# A nanobody at the surface of uroporphyrin-III C-methyltransferase

The target, a bacterial uroporphyrin-III C-methyltransferase: MGTLSLKRAYVPPDPNDGIRLLIDRLWPRGVSRSEAAIDCWMKEIAPSVPLRKWFGHDPARFAEFSERYREELDENPEAVAQLCDMVRQHDVTLVYAARDPHINHARVLAEYLAEHECSPNATT

The starting binder, a 116-residue nanobody: EVQLVESGGGLVQPGRSLTLSCAASGFTFSNSQMGWYRQAPGKQRELVAAILSRYTLYADSVKGRFTISRDNAKNSIYLQMNSLRPEDTALYYCAAIDLDSAQEYWGQGTQVTVSS

Computed backbone of the complex, before any changes:
Amino acid sequence: MGTLSLKRAYVPPDPNDGIRLLIDRLWPRGVSRSEAAIDCWMKEIAPSVPLRKWFGHDPARFAEFSERYREELDENPEAVAQLCDMVRQHDVTLVYAARDPHINHARVLAEYLAEHECSPNATT
Amino acid sequence: EVQLVESGGGLVQPGRSLTLSCAASGFTFSNSQMGWYRQAPGKQRELVAAILSRYTLYADSVKGRFTISRDNAKNSIYLQMNSLRPEDTALYYCAAIDLDSAQEYWGQGTQVTVSS
């Protein structure tokens, strides 16, 4: 079982990142494919386009965003299961473009995985 | 157009081996994530094995028995299946995701039947 970490796409890759998994629907602007060192792009795990646009990174909306994004994840068990398999077998870094390191979908996804016993802190 | 063509399936006795092949065309093979999925009658499709850049993944049920490999010169991936069991019986699909677009492609599948 590996570790689960979060990292902005604009922070340079580190050898200890493990699988670098891009969880945005769109490729981060200004980041080349070769320099990003993305191992897997799982855009289907990202929040839906309508939800992302509605949220607009507004802190006042984050609580509702988190609830709605979790509902989207509940309806996507195949993608969640694949991500779960990765975390159980390797170190994983969730790569995202959002500027705020505390108010973003990567944090919600990491919490979701922990709650569903997919993270390194969950024991089977 | 993207094509994924599986081959190598068949009927085998428990404990024997098979090698599945998937030949790919129509996308940048070396910059894609690829894998094998299977679906038994009445069950959900499940991941068997995948190659993600420099990493490999295996379902718990096949670890130690199955090995995925990639040959970029032949635009192919392979699944070596050893110590086959009746519960490995399924339709096995090759799948690819193009990292440039995250577009998902699937083959038609090849049947593996392990009969006791």

The binder's CDR2 loop covers target G18, I19 and acidic D39, and reaches M86, Q89 and H90 around the end of a helix. CDR1 and CDR3 meet the region around target R33, C40, W41 and K43, while the framework touches target E78 and Q82. Numbering is sequential along each chain and follows no antibody scheme.

Every complex here is a computed model, and every binding outcome is a prediction drawn from such models, not a measurement. Each candidate makes swaps in the working design, the best binder so far.

## CDR1, CDR3 and the end of CDR2

The first candidate is Y58V+L99D. Binder Y58 hydrogen-bonds through its backbone to target Q89, and L99 grazes target R33, I38 and W41. If we introduce these swaps, we see looser predicted binding, so the start remains the working design. No reliable pose emerges, but a carboxylate may be poorly suited to the nonpolar side chains of target I38 and W41.

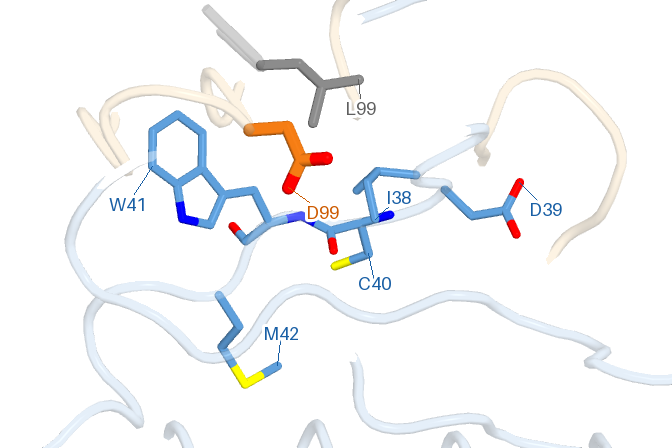
L99D near target I38, C40 and W41, with the old side chain gray, the new one orange and target residues blue. Dashes in these pictures mark polar contacts in a single prediction; only those that persist from model to model count as bonds in the text.

In Q33N+L99W, the same leucine changes along with binder Q33, which rests on target C40 and hydrogen-bonds to the W41 backbone. The predicted effect on binding is positive, and this becomes the working design. Binder N33 now bonds to the backbone of target D39, and W99 lies against target W27, R33 and I38. The broad indole plausibly covers surface that leucine hardly reaches, though either swap could supply the gain.

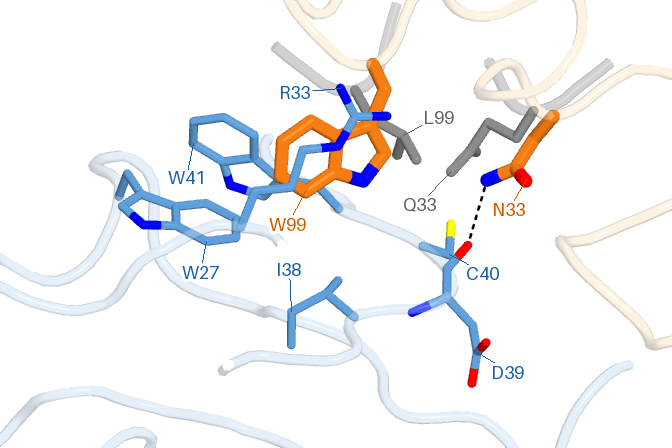
Q33N+L99W with target W27, R33, I38 and D39.

## Around target D39 and G18

N33D+S53T alters two partners of target D39: binder N33 bonds to its backbone, while S53 sits against it and forms a hydrogen bond. Introduced into this binder, the pair is a large setback for predicted binding and is dropped. The new contacts are uncertain, but an aspartate so near target D39 may be repelled.

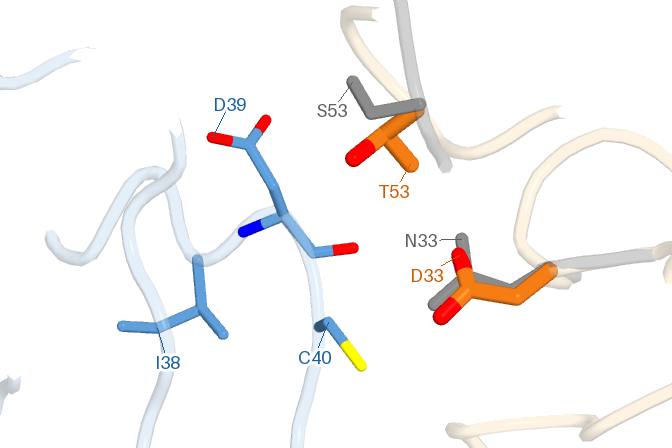
N33D+S53T beside target I38, D39 and C40.

Next comes R54L+Y55G. Binder R54 forms a salt bridge with target D39, while Y55 nestles among target G18, I19, D39 and H90 and hydrogen-bonds to the G18 backbone. Compared with the working design, this candidate produces far looser modelled binding and is set aside. Losing a complementary charge and a ring together is the likely cost, and glycine may also make the loop floppier.

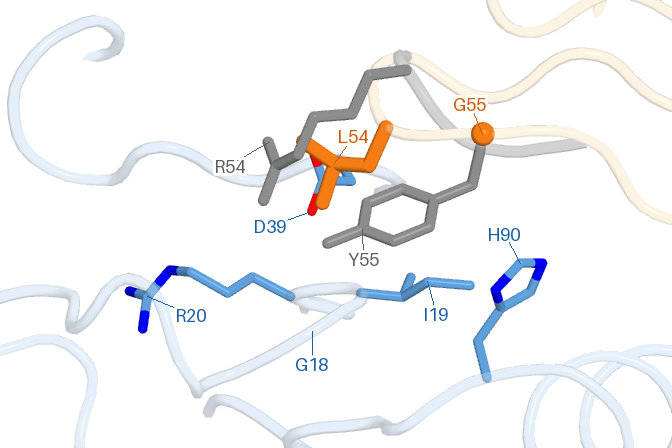
R54L+Y55G with target G18, I19, D39 and H90.

N33A+Y55Q leaves that arginine alone, changing the tyrosine and the asparagine that bonds to the target's D39 backbone. If we introduce the pair, we see much looser predicted binding. Alanine has no side-chain hydrogen bonds to offer, and glutamine probably cannot reproduce the packing of a flat ring.

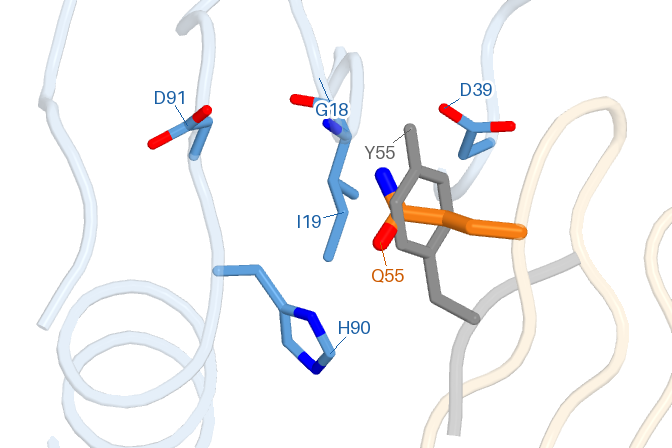
Y55Q among target G18, I19, D39 and H90.

R54N+Y55T puts small polar residues in place of the salt bridge to target D39 and the ring beside target I19. The computed effect on binding is strongly negative. Hydrogen-bonding groups alone seem a poor substitute for charge and aromatic surface.

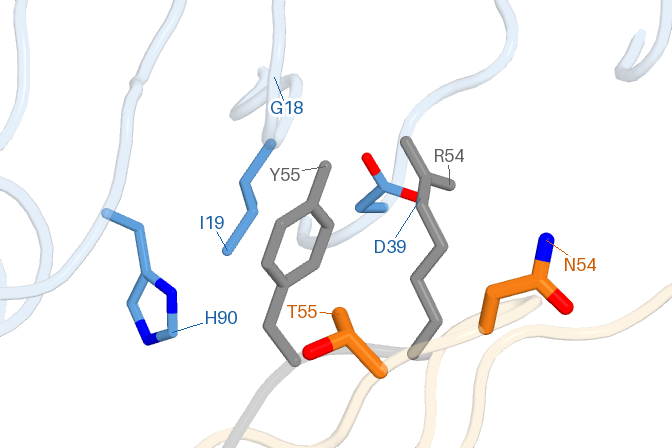
R54N+Y55T facing target G18, I19, D39 and H90.

## The target's W27 patch and M86 helix

L57W+W99D changes binder L57, which leans on target M86 and Q89, and W99, which covers target W27, R33 and I38. In this binder, the combination is a major predicted setback. Aspartate presumably forfeits the indole's packing, although crowding by the new tryptophan at 57 could also contribute.

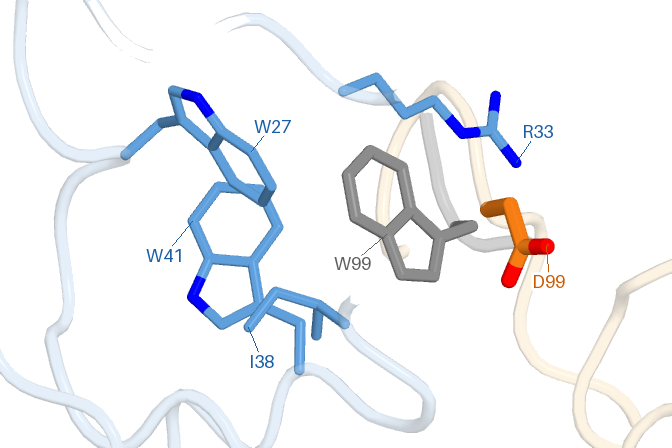
W99D near target W27, R33, I38 and W41.

W99Y+S101K gives the same patch a different aromatic residue and replaces binder S101, which just brushes target K43. Against the working design, it produces far looser predicted binding. Tyrosine may cover the patch less well, or the added lysine may repel target K43; the pair cannot separate these explanations.

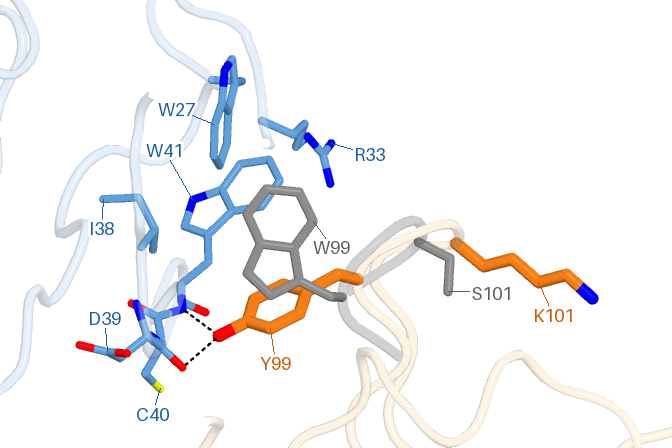
W99Y+S101K with target W27, R33, I38 and W41.

## Along CDR2 and its neighboring loops

The working design still carries only Q33N+L99W. S53N+Y55V changes its serine on target D39 and its ring among target G18, I19 and H90. If we make these swaps, we see much looser modelled binding. Valine is hydrophobic but probably too short to span the surface that the ring covers.

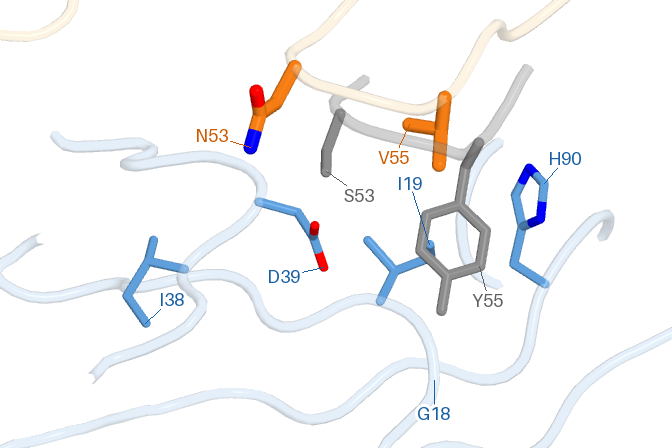
S53N+Y55V beside target G18, I19, D39 and H90.

R54T+D100L replaces the arginine paired with target D39 and binder D100, which in this design only skims target R33. The effect on predicted binding is sharply negative. Both swaps remove a charge near an opposite charge on the target, so weaker electrostatic attraction is a reasonable inference.

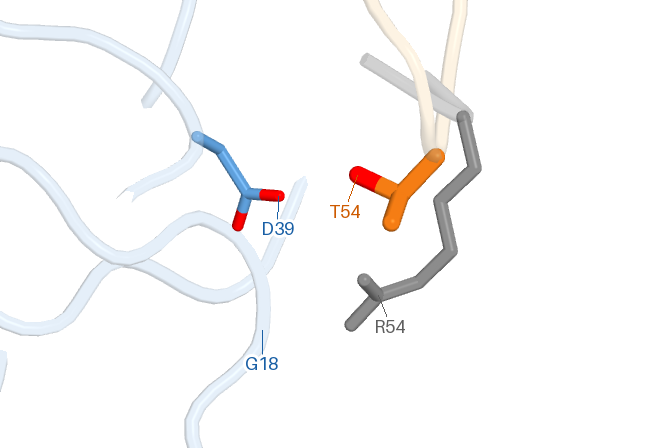
R54T near target G18 and D39.

S53Y+T56Q enlarges the serine against target D39 and binder T56, whose backbone hydrogen-bonds to target H90. Introduced here, the pair is a large setback for computed binding. The model cannot place this binder with confidence, and the old contacts do not reveal which side chain fits poorly.

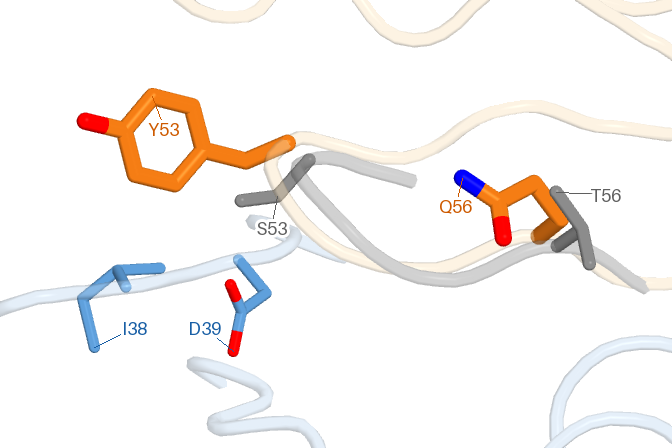
S53Y+T56Q with target I38 and D39.

R54S+A102G shortens the arginine that bridges to target D39 and the alanine resting on target K43. Compared with the working design, it produces far looser predicted binding. A missing salt bridge is again a plausible cause, perhaps compounded by the loss of alanine's methyl group.

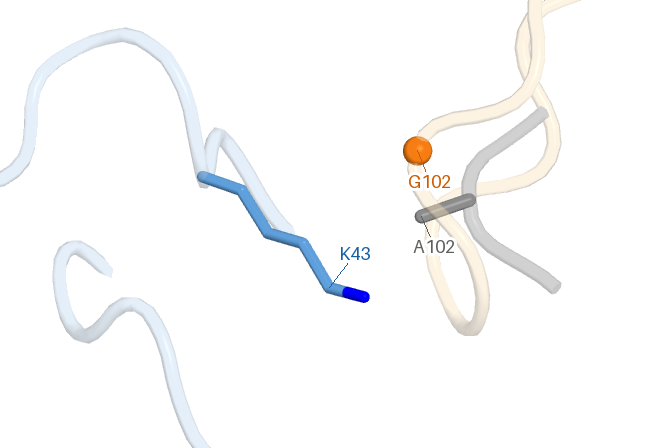
A102G beside target K43.

T56Q+D100Q places glutamine at the backbone contact with target H90 and at the glancing contact with target R33. If we introduce both, we see much looser binding in the prediction. These contacts do not readily explain so large a change, though side chains can also influence a loop's shape.

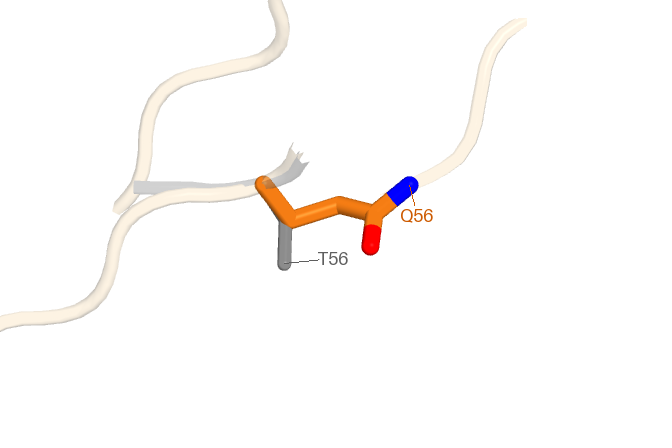
T56Q, with no target residue close enough to be drawn.

N31V+S53D changes binder N31, which has no consistent target partner, and S53, which bonds to target D39. The predicted effect on binding is negative. Repulsion between the new aspartate and target D39 would make sense, but there is no dependable pose to confirm it.

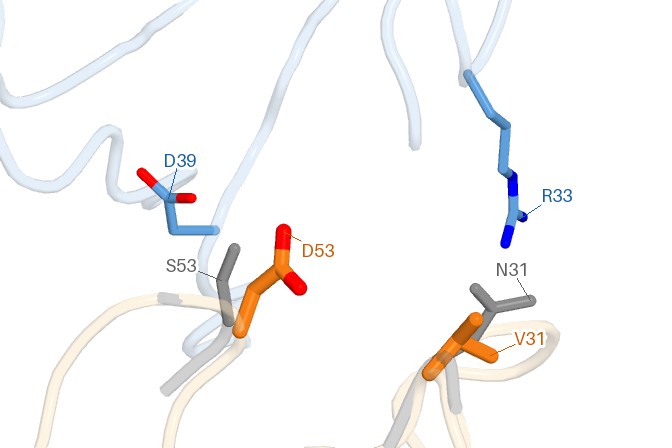
N31V+S53D near target R33 and D39.

L52H+S101Q replaces the leucine lying against target M86 and the serine at the edge of target K43. In this binder, the pair is a severe setback for modelled binding. Polar histidine may be a poorer neighbor for methionine than leucine is.

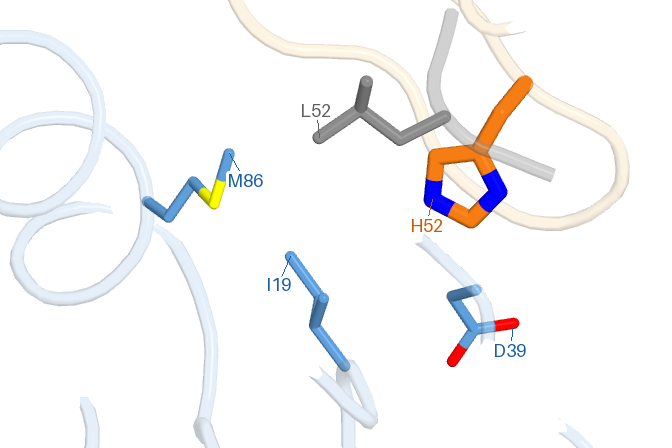
L52H among target I19, D39 and M86.

Y55S+W99Q exchanges two aromatic residues for polar ones, the first beside target I19 and H90, the second beside target W27 and I38. Relative to the working design, it produces far looser predicted binding, probably because packing is lost at both patches. The working design stays as it is.

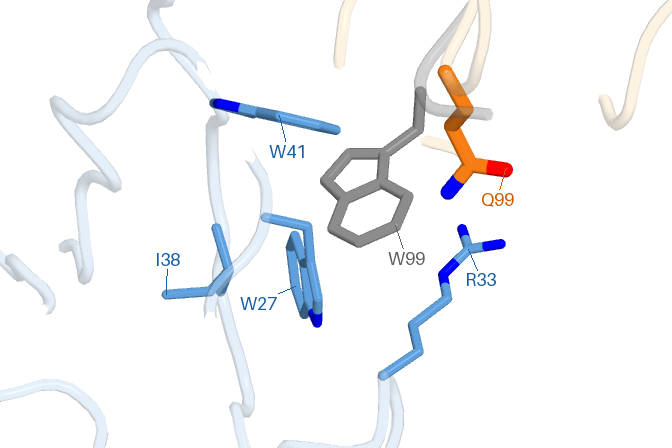
W99Q with target W27, R33, I38 and W41.

Y55F+T56S replaces the tyrosine that hydrogen-bonds to the target's G18 backbone and the threonine whose backbone bonds to target H90. If we introduce these swaps, we see tighter predicted binding, and both join the working design. Binder F55 retains the ring's packing without its hydrogen bond, and S56 preserves the backbone bond, suggesting that the tyrosine hydroxyl and threonine methyl are dispensable.

Elsewhere, binder R54 gains a bond to the target's G18 backbone, and W99 trades packing on target R33 for D39 and C40. Binder N33 and A102 lose their contacts with target D39 and K43, respectively. The gain may reflect this wider adjustment and cannot be assigned to either swap.

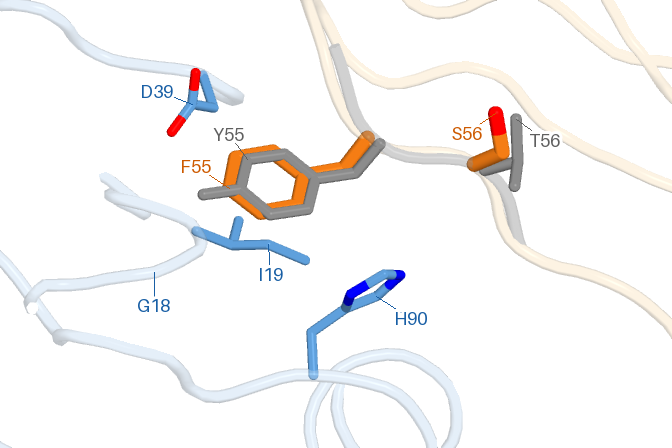
Y55F+T56S facing target G18, I19, D39 and H90.

## From the target's helix to its I38 loop

L57S+Y58Q changes the leucine against target M86 and Q89 and the tyrosine whose backbone bonds to Q89. The effect on computed binding is strongly negative, so neither swap is kept. Serine probably gives up nonpolar contact with the helix, while the role of the side chain at 58 is unclear.

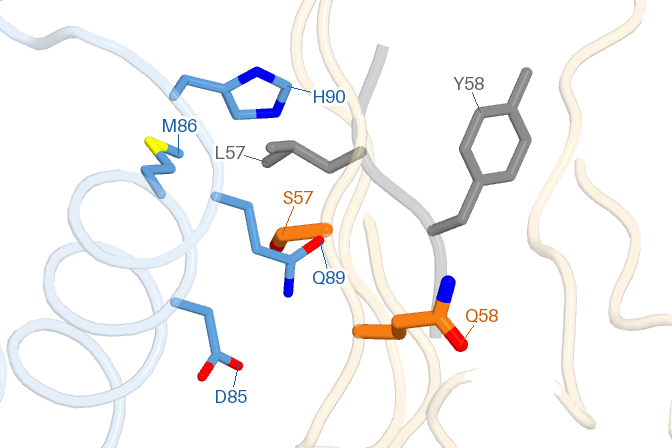
L57S+Y58Q near target D85, M86, Q89 and H90.

S53R+I97F replaces the serine bonded to target D39 and binder I97, which makes no lasting target contact. Introduced into this binder, the pair is an improvement for predicted binding and is kept. Binder R53 lies along target D39 and hydrogen-bonds to the I38 backbone, while F97 meets target W41. Arginine's reach and the new aromatic packing may both help.

The pose also shifts. Binder N33 and Y37 gain hydrogen bonds to target D39 and Q82, respectively, and binder R45 settles against target E78. In exchange, binder L52 leaves target M86, L57 leaves target Q89, and D100 loses a salt bridge it had formed with target R33.

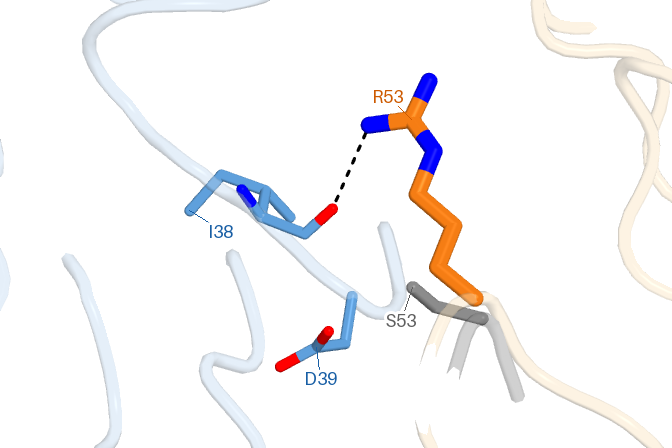
S53R beside target I38 and D39.

## The whole interface

The best design overall carries Q33N+S53R+Y55F+T56S+I97F+L99W. It is predicted to bind far better than the start, and its interface is modelled with confidence.

Its sequence: EVQLVESGGGLVQPGRSLTLSCAASGFTFSNSNMGWYRQAPGKQRELVAAILRRFSLYADSVKGRFTISRDNAKNSIYLQMNSLRPEDTALYYCAAFDWDSAQEYWGQGTQVTVSS

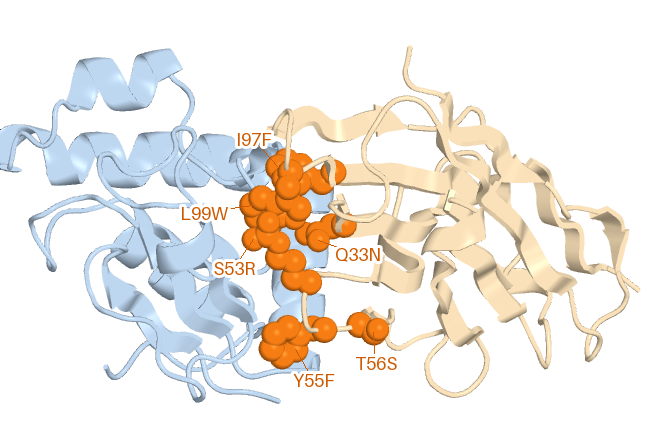
The final complex, with the target pale blue, the binder pale orange and side chains that differ from the start as orange spheres.

The predictions favor aromatic side chains at three binder positions: phenylalanine at 55 against target G18, I19 and H90, phenylalanine at 97 against target W41, and tryptophan at 99 across target I38 to W41. Around target D39, they favor arginine at binder 54 for a salt bridge, with arginine at 53 and asparagine at 33 bonding to the target's backbone.

They also favor keeping leucine at binder 52, now against target I19 and C40, and at 57 against target M86. Binder S56, Y58 and A102 supply backbone hydrogen bonds, with a small side chain apparently preferred at 56. Framework Y37 and R45 extend the interface to target Q82 and E78.

The predictions disfavor acidic residues at binder 33, 53 and 99, nonaromatic residues at 55, loss of the charge at 54, and polar replacements for the two leucines. Because every candidate changes two positions, each of these preferences is an inference, best supported where it recurs with different partner swaps, as at 54, 55 and 99.